Designing a minibinder against an archaeal fumarate hydratase

The target is an archaeal fumarate hydratase, possibly a single domain of it: MAVRLRTPLGEEDILTLRAGDVVHLSGTVYTARDSAHRKILELAGKGELPLDLEGAVIYHCGPVVRKGCGGYEVVSAGPTTSARMNRYLEGILPLGVRGIIGKGGMNPAPFKGRAVYFAFTGGAGSLAAKSIKKVREVLWLDELGTPEAVWVLEVEDFPLLVAIDANGSSLYGR

The starting binder has 65 residues: MEYPPFTPETHRSLVDKLVAAGLSEEEAEELVIDVVVMIILYMDEMRRRRERGESLNQSFFEFFR

In silico complex, binder last:
Amino acid sequence: MAVRLRTPLGEEDILTLRAGDVVHLSGTVYTARDSAHRKILELAGKGELPLDLEGAVIYHCGPVVRKGCGGYEVVSAGPTTSARMNRYLEGILPLGVRGIIGKGGMNPAPFKGRAVYFAFTGGAGSLAAKSIKKVREVLWLDELGTPEAVWVLEVEDFPLLVAIDANGSSLYGR
Amino acid sequence: MEYPPFTPETHRSLVDKLVAAGLSEEEAEELVIDVVVMIILYMDEMRRRRERGESLNQSFFEFFR
């Protein structure tokens, strides 16, 4: 059976996961691509970040959304390539982020003792949307646009593969 | 009931076979992980259908068509 995880993730959650574990993740997840990362780091440096990222999970994703009667609905939420965000890891992880969801992997060294990388697949964005139950809010939508905004999502039983663990193991050979 | 073991060793073995077949290391690594995630998604859906008494008559390839 899969390991059940709930955000915010604790230190014990991170240290017990091993590369190859299957998890079902529930709770709040934050989408971010390049512009969102830059914005987060800019505001954190000023002490003005309007987010508490302690134990947070960031999903490298530009979701497809539509506006419905009760707010936004996520139609599709496939991952974008994580390697592009390697440059932000040293700034992001100290903010308390303990999980990153993406595809293609990342540099494993920054994750040691700190965080876990979860893999998902780009072909399954509509399946990811089934796990997304609610859009809690969106940050910087007008400034960054839909794919680059931070979408604050509530997920339930989001199936993920641990691909880089906090103990030094990676499913990626690099 | 349980997922197949997705260990670093089994992943490396599959990657090596794909590289021998002509893929780059990077292509092989991404393909293996994509397929593993697809297996997880398919198994989760079939388990949900079994729990609801729904038909299980859909193959892996049809599910991802």

The site is largely hydrophobic. Target strands supply Val22, His24, Pro159 and Leu161, a helix supplies Leu127, and loops add Phe120, Thr121, Leu171 and Tyr172. The binder lays its second helix across this surface, flanked by its N-terminal loop and other two helices. Every structure and effect on binding here is a model's presumably reasonable guess, and none has been measured. Each mutant of the binder is compared with the reference, the best design so far.

1. Glu2Lys, Pro8Ala and Arg12Lys. In the starting design, Pro8 rests on target Leu171, while Glu2 and Arg12 graze target Met1 and Gly173, respectively. Predicted affinity falls, and the edits are dropped. Lys2 brushes target Gly20, Ala8 and Lys12 hold nothing, and binder His11 and Glu29 lose their grip on target Leu171 to Gly173. Removing the proline ring may loosen this edge, though that edit is not isolated.

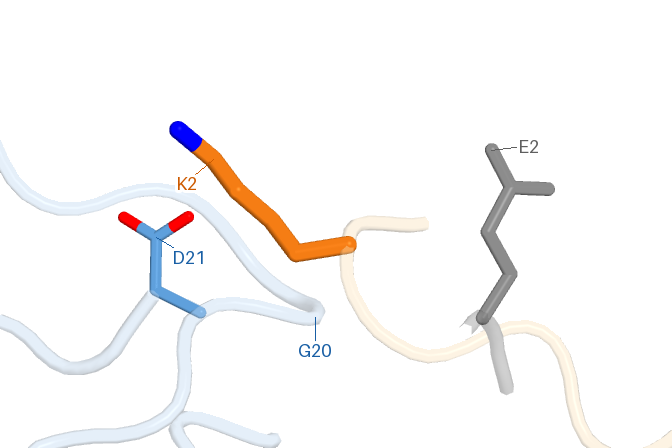
Glu2Lys near target Gly20 and Asp21, with the old binder laid onto the new pose, the old side chain gray, the new one orange and target residues blue. Throughout, dashed lines are the polar contacts of just the one model drawn; the text follows the consensus of the predictions, so the two can differ.

2. His11Ser, Ile33Val and Asn57Ser. His11 lies against target Leu171 and Ile33 against target Tyr172; Asn57 is off the interface. The mutant ranks higher and becomes the reference. Ser11 only skims Leu171, but Val33 meets both target residues, and binder Phe6 now reaches Leu171. Smaller side chains may let the binder settle closer to this loop.

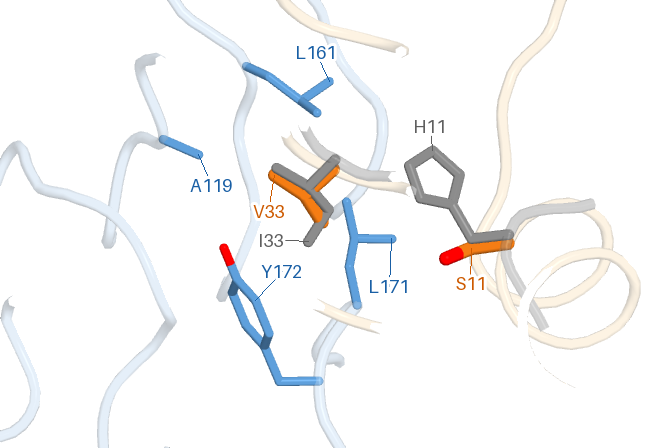
Ile33Val and His11Ser with target Ala119, Leu161, Leu171 and Tyr172.

3. Phe6Ile, Thr7Ser and Val33Leu. Phe6 contacts target Leu171, Thr7 grazes it, and Val33 sits against it and target Tyr172. By the model, this mutant is less likely to bind. Ile6 adds target Gly20 and Leu161, and Leu33 keeps the valine's partners, but binder Glu2 and Pro8 let go of target Met1 and Ala19. The longer leucine may displace the N-terminal segment.

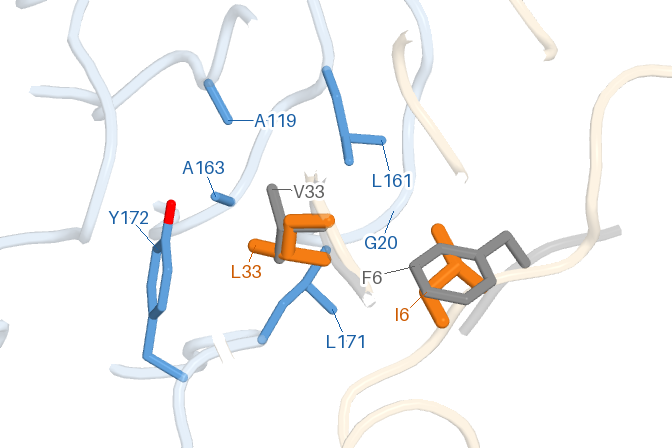
Val33Leu and Phe6Ile with target Gly20, Ala119, Leu161, Leu171 and Tyr172.

4. Tyr3Trp and Arg12Gln. Tyr3 covers target Met1, Ala2 and Val22 and hydrogen-bonds to target His24. Arg12 bonds to the backbone of target Gly173 and lies against the like-charged target Arg174. The pair ranks lower. Trp3 finds no lasting partner, and Gln12 merely brushes Gly173. The larger ring, lacking a hydroxyl, probably cannot take tyrosine's place.

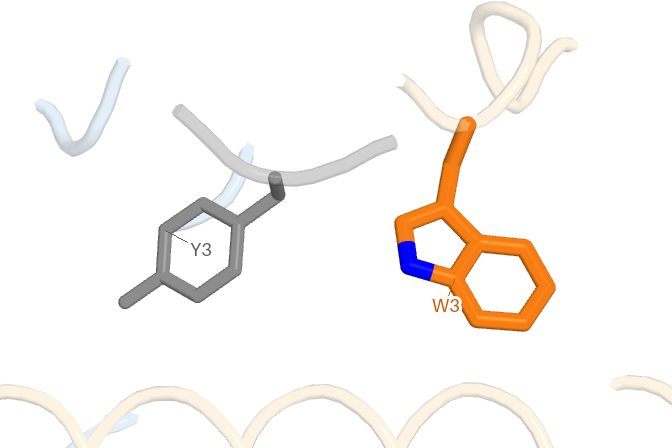
Tyr3Trp, with the old binder laid onto the new pose and no target residue near enough to draw.

5. Pro5Asn and Phe6Ile. Pro5 has no regular partner, and Phe6 leans on target Leu171. Predicted affinity rises, and both edits are carried forward. Ile6 keeps that contact, while binder Ser11 now nestles against Leu171 and hydrogen-bonds to its backbone. The altered loop may seat the first helix better. Phe6Ile also appeared in mutant 3, so the accompanying edits evidently matter.

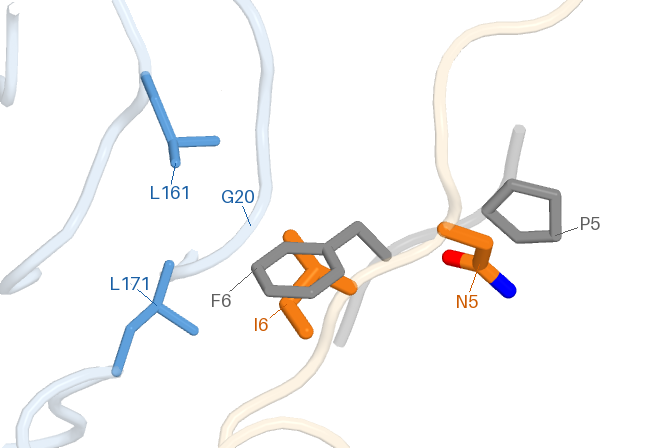
Phe6Ile and Pro5Asn with target Gly20, Leu161 and Leu171.

6. Ile6Tyr and Val33Asp. Both old residues touch target Leu171, and Val33 also touches target Tyr172. Predicted affinity falls sharply. The binder moves: Tyr6 leaves the surface, Asp33 forms a salt bridge with target Arg174, and binder Asp34 forms another with target Lys103. These ion pairs apparently cannot repay the lost hydrophobic contact around Leu171.

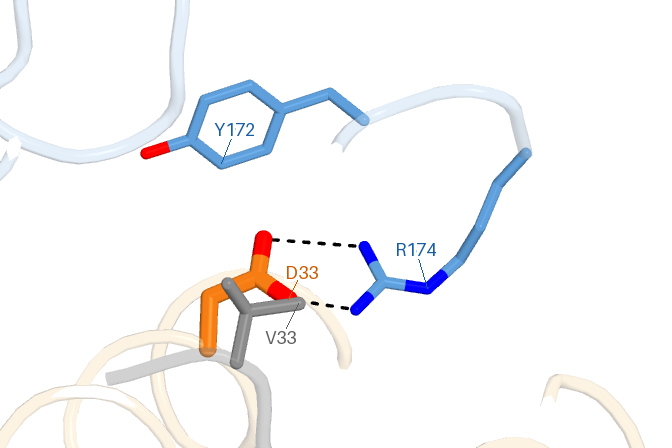
Val33Asp with target Tyr172 and Arg174, the old binder laid onto the new pose.

7. Thr10Lys, Ile39Leu and Met43Val. None of these residues makes lasting contact with the target. The mutant is more likely to bind, by the model, and takes over as the reference. The new side chains also stay off the target, so contacts do not explain the gain. An effect on the binder's own fold is possible.

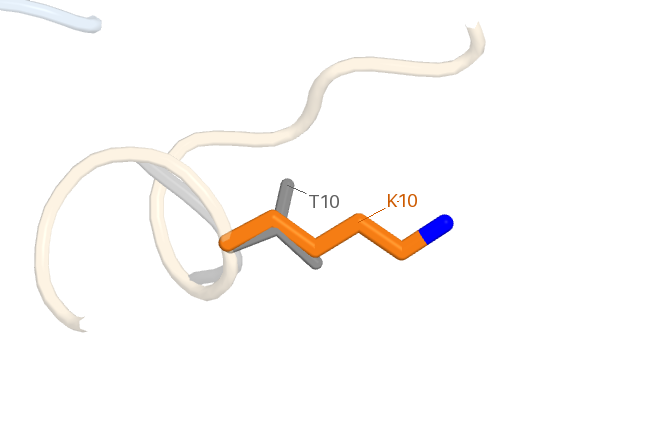
Thr10Lys, with no target residue near enough to draw.

8. Val33Leu and Ile40Lys. Val33 meets target Leu171 and Tyr172, while Ile40 spans target Val22 and Leu161. This mutant ranks far lower. Leu33 reaches additionally to target Gly104 and Ala163, but Lys40 loses Val22, the binder is repositioned, and its Tyr3 comes away from target Met1, Ala2 and Val22. A charge on this nonpolar patch is probably costly, and the leucine may contribute.

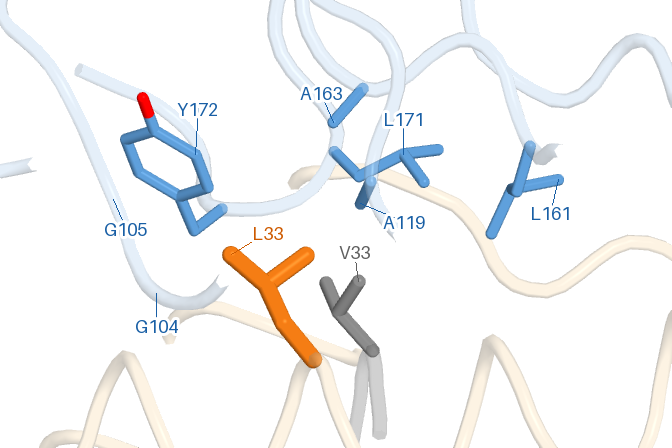
Val33Leu with target Gly104, Leu161, Ala163, Leu171 and Tyr172.

9. Tyr3Glu, Glu25Met and Glu30Val. Tyr3 holds the target's N-terminus, Val22 and His24; Glu25 has no partner; Glu30 touches target Gly104. The model finds binding much less likely. Glu3 retains only target Met1 and Ala2, Val30 turns to target Tyr172, and binder Ile6 and Ser11 no longer pack against target Leu171. Losing the tyrosine ring and its hydrogen bond plausibly unsettles the whole N-terminal segment.

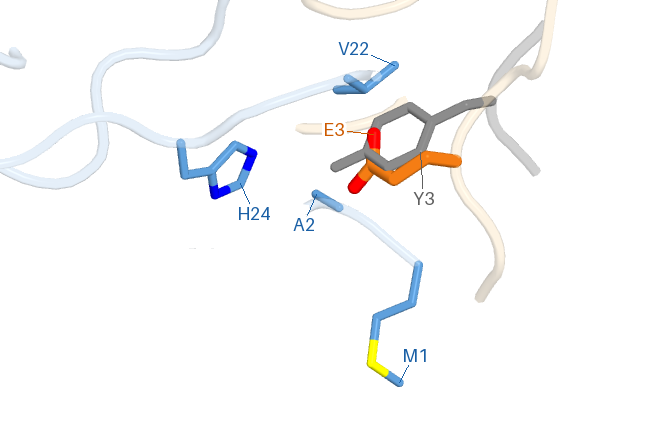
Tyr3Glu with target Met1, Ala2, Val22 and His24.

10. Glu29Phe, Val33Asn and Met38Leu. Glu29 lies along target Tyr172, Val33 against target Leu171 and Tyr172, and Met38 on target Thr121. Predicted affinity drops steeply. Phe29 spreads over target Leu171 to Gly173 and Leu38 keeps Thr121, but Asn33 makes only glancing contacts, and binder Leu41 loses target Leu127. A polar amide seems a poor substitute for valine in this hydrophobic spot.

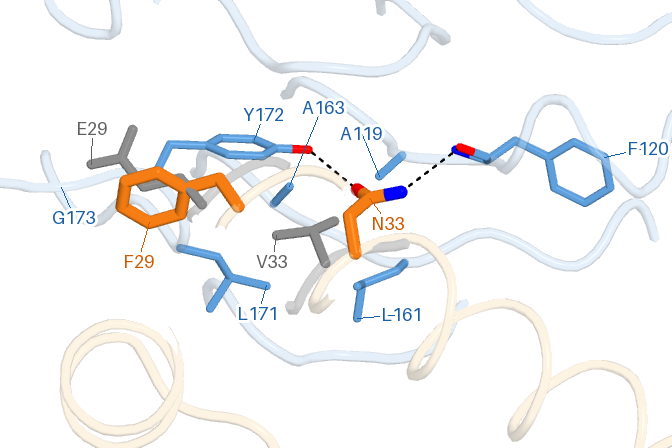
Val33Asn and Glu29Phe with target Ala119, Leu161, Leu171, Tyr172 and Gly173.

11. Met38Leu, Ile40Tyr and Leu41Gln. Met38 touches target Thr121, Ile40 target Val22 and Leu161, and Leu41 target Phe120, Leu127 and Pro159. The combination ranks far below the reference. Tyr40 hydrogen-bonds to the target backbone at Ala119 and Pro159 to Leu161, yet Gln41 keeps only Leu127, and binder Asp34 loses its bond to Thr121. The new bonds probably cannot offset disrupted nonpolar packing.

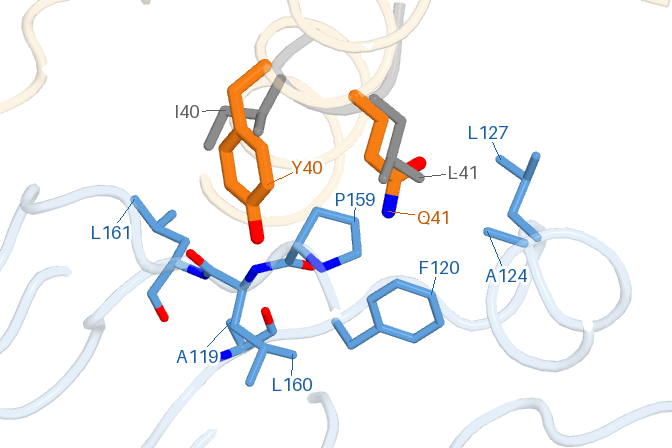
Ile40Tyr and Leu41Gln with target Ala119, Phe120, Leu127, Pro159, Leu160 and Leu161.

12. Tyr3Val, Ile6Phe and Val33Tyr. Tyr3 sits by target Val22 and His24, while Ile6 and Val33 share target Leu171. By the model, the mutant is far less likely to bind. The binder slides, leaving Val3 just grazing target Gly20. Phe6 keeps Leu171, but Tyr33 gives it up, staying on target Tyr172 and bonding to the backbone of target Gly173. Too little side chain at position 3 and too much at 33 could both contribute.

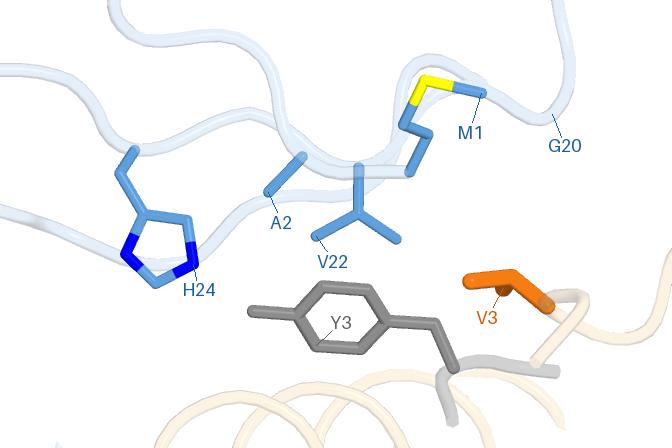
Tyr3Val with target Met1, Ala2, Gly20, Val22 and His24.

13. Ile6Tyr, Val19Lys and Val33Ile. Ile6 and Val33 flank target Leu171, and Val19 is away from the target. There is a large fall in predicted affinity. Tyr6 and Ile33 keep the same partners, although binder Pro8 loses target Ala19. Such small contact changes explain little; crowding near Leu171, or a lysine disturbing the binder's fold, might be responsible.

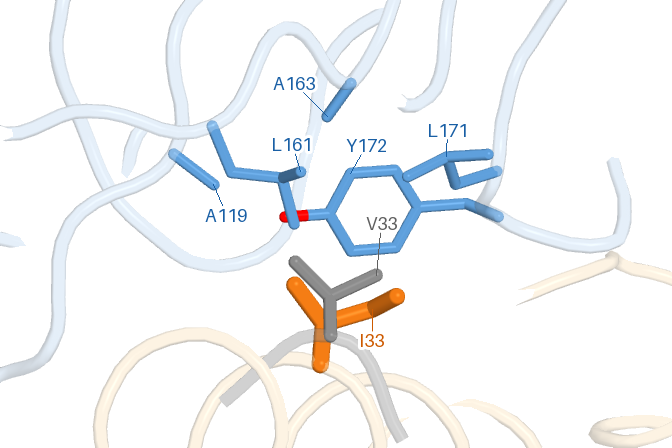
Val33Ile with target Ala119, Leu161, Ala163, Leu171 and Tyr172.

14. Val37Ala and Gln58Glu. Val37 fits among target Ala119, Phe120, Thr121 and Leu161, whereas Gln58 has no partner. The mutant ranks lower. Glu58 stays clear of the target, and Ala37 no longer reaches Ala119 or Leu161. Trimming the valine likely leaves a gap in the middle of the interface.

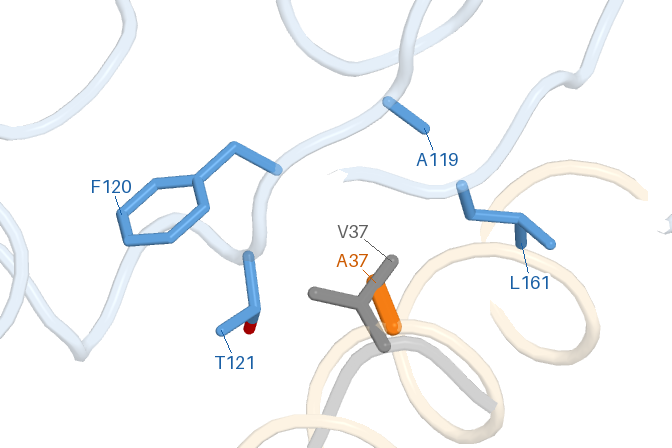
Val37Ala with target Ala119, Phe120, Thr121 and Leu161.

15. Glu29Lys and Met38Arg. Glu29 contacts target Tyr172, and Met38 target Thr121. Predicted affinity is essentially unchanged, so the reference stays. Each new residue keeps the old partner and adds a hydrogen bond to it, Lys29 through the tyrosine's backbone. These positions seem to tolerate long, charged side chains, perhaps because water can reach them and competes for the bonds.

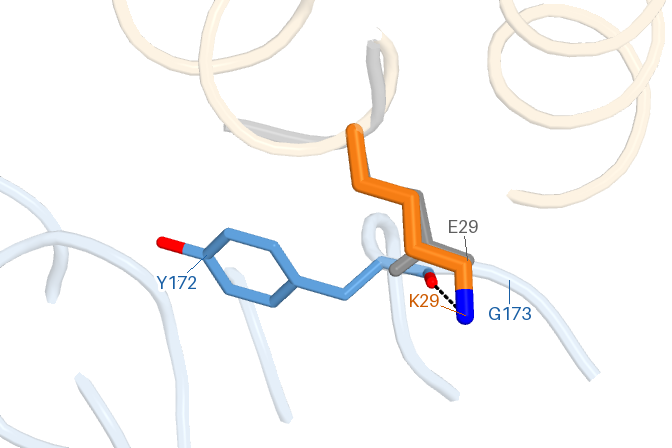
Glu29Lys with target Tyr172 and Gly173.

16. Ile6Tyr, Lys17Arg and Asp44Glu. Ile6 rests against target Leu171, Lys17 is off the interface, and Asp44 hydrogen-bonds to target His24. The mutant ranks much lower. Glu44 preserves the bond and Tyr6 still meets Leu171, but binder Pro8 again loses target Ala19. That loss accompanies every Ile6Tyr mutant, suggesting that tyrosine displaces the neighbouring helix, although it is never tested alone.

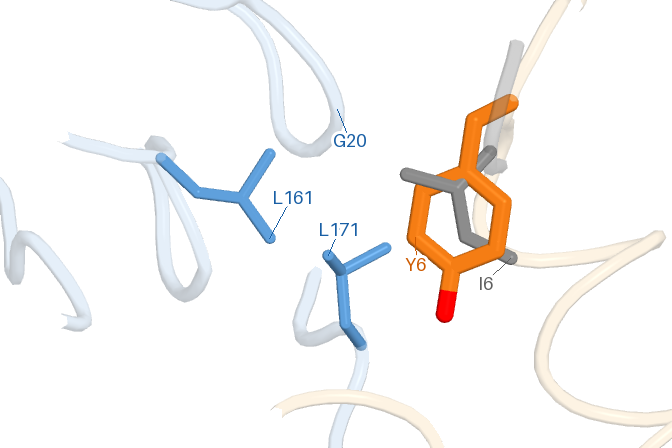
Ile6Tyr with target Gly20, Leu161 and Leu171.

The best design is mutant 7, which ranks far above the start and has a confidently predicted interface. It carries Pro5Asn, Phe6Ile, Thr10Lys, His11Ser, Ile33Val, Ile39Leu, Met43Val and Asn57Ser.

Its sequence is: MEYPNITPEKSRSLVDKLVAAGLSEEEAEELVVDVVVMLILYVDEMRRRRERGESLSQSFFEFFR

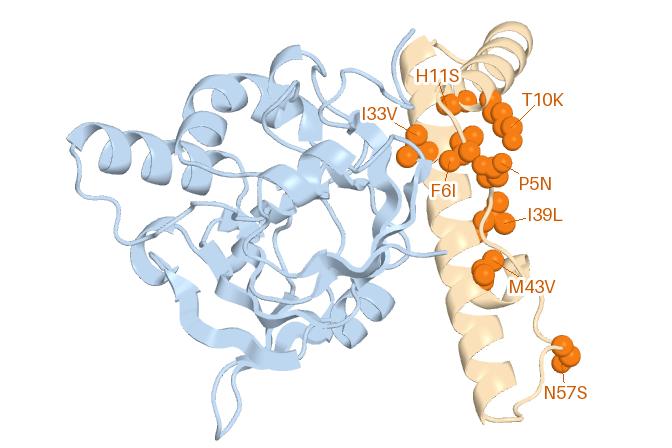
The final complex, with the target pale blue, the binder pale orange and side chains that differ from the start as orange spheres.

The predictions favor a binder with closely fitting aliphatic side chains along its second helix: Val33 against target Leu171 and Tyr172, Val37 and Ile40 over target Leu161, and Leu41 against target Phe120, Leu127 and Pro159. Binder Ile6, Pro8 and a small, hydrogen-bonding Ser11 complete the enclosure of target Leu171. Binder Tyr3 supplies a ring for target Val22 and a hydrogen bond to target His24, while binder Asp44 and Asp34 bond to target His24 and Thr121. Binder positions 29 and 38 appear to accept long, charged residues.

Since edits always came in groups, the cautions are inferences. The predictions argue against replacing binder Tyr3, putting tyrosine at position 6, enlarging Val33, shrinking Val37, or placing polar or charged groups at 33, 40 and 41, even when these bring new hydrogen bonds or salt bridges.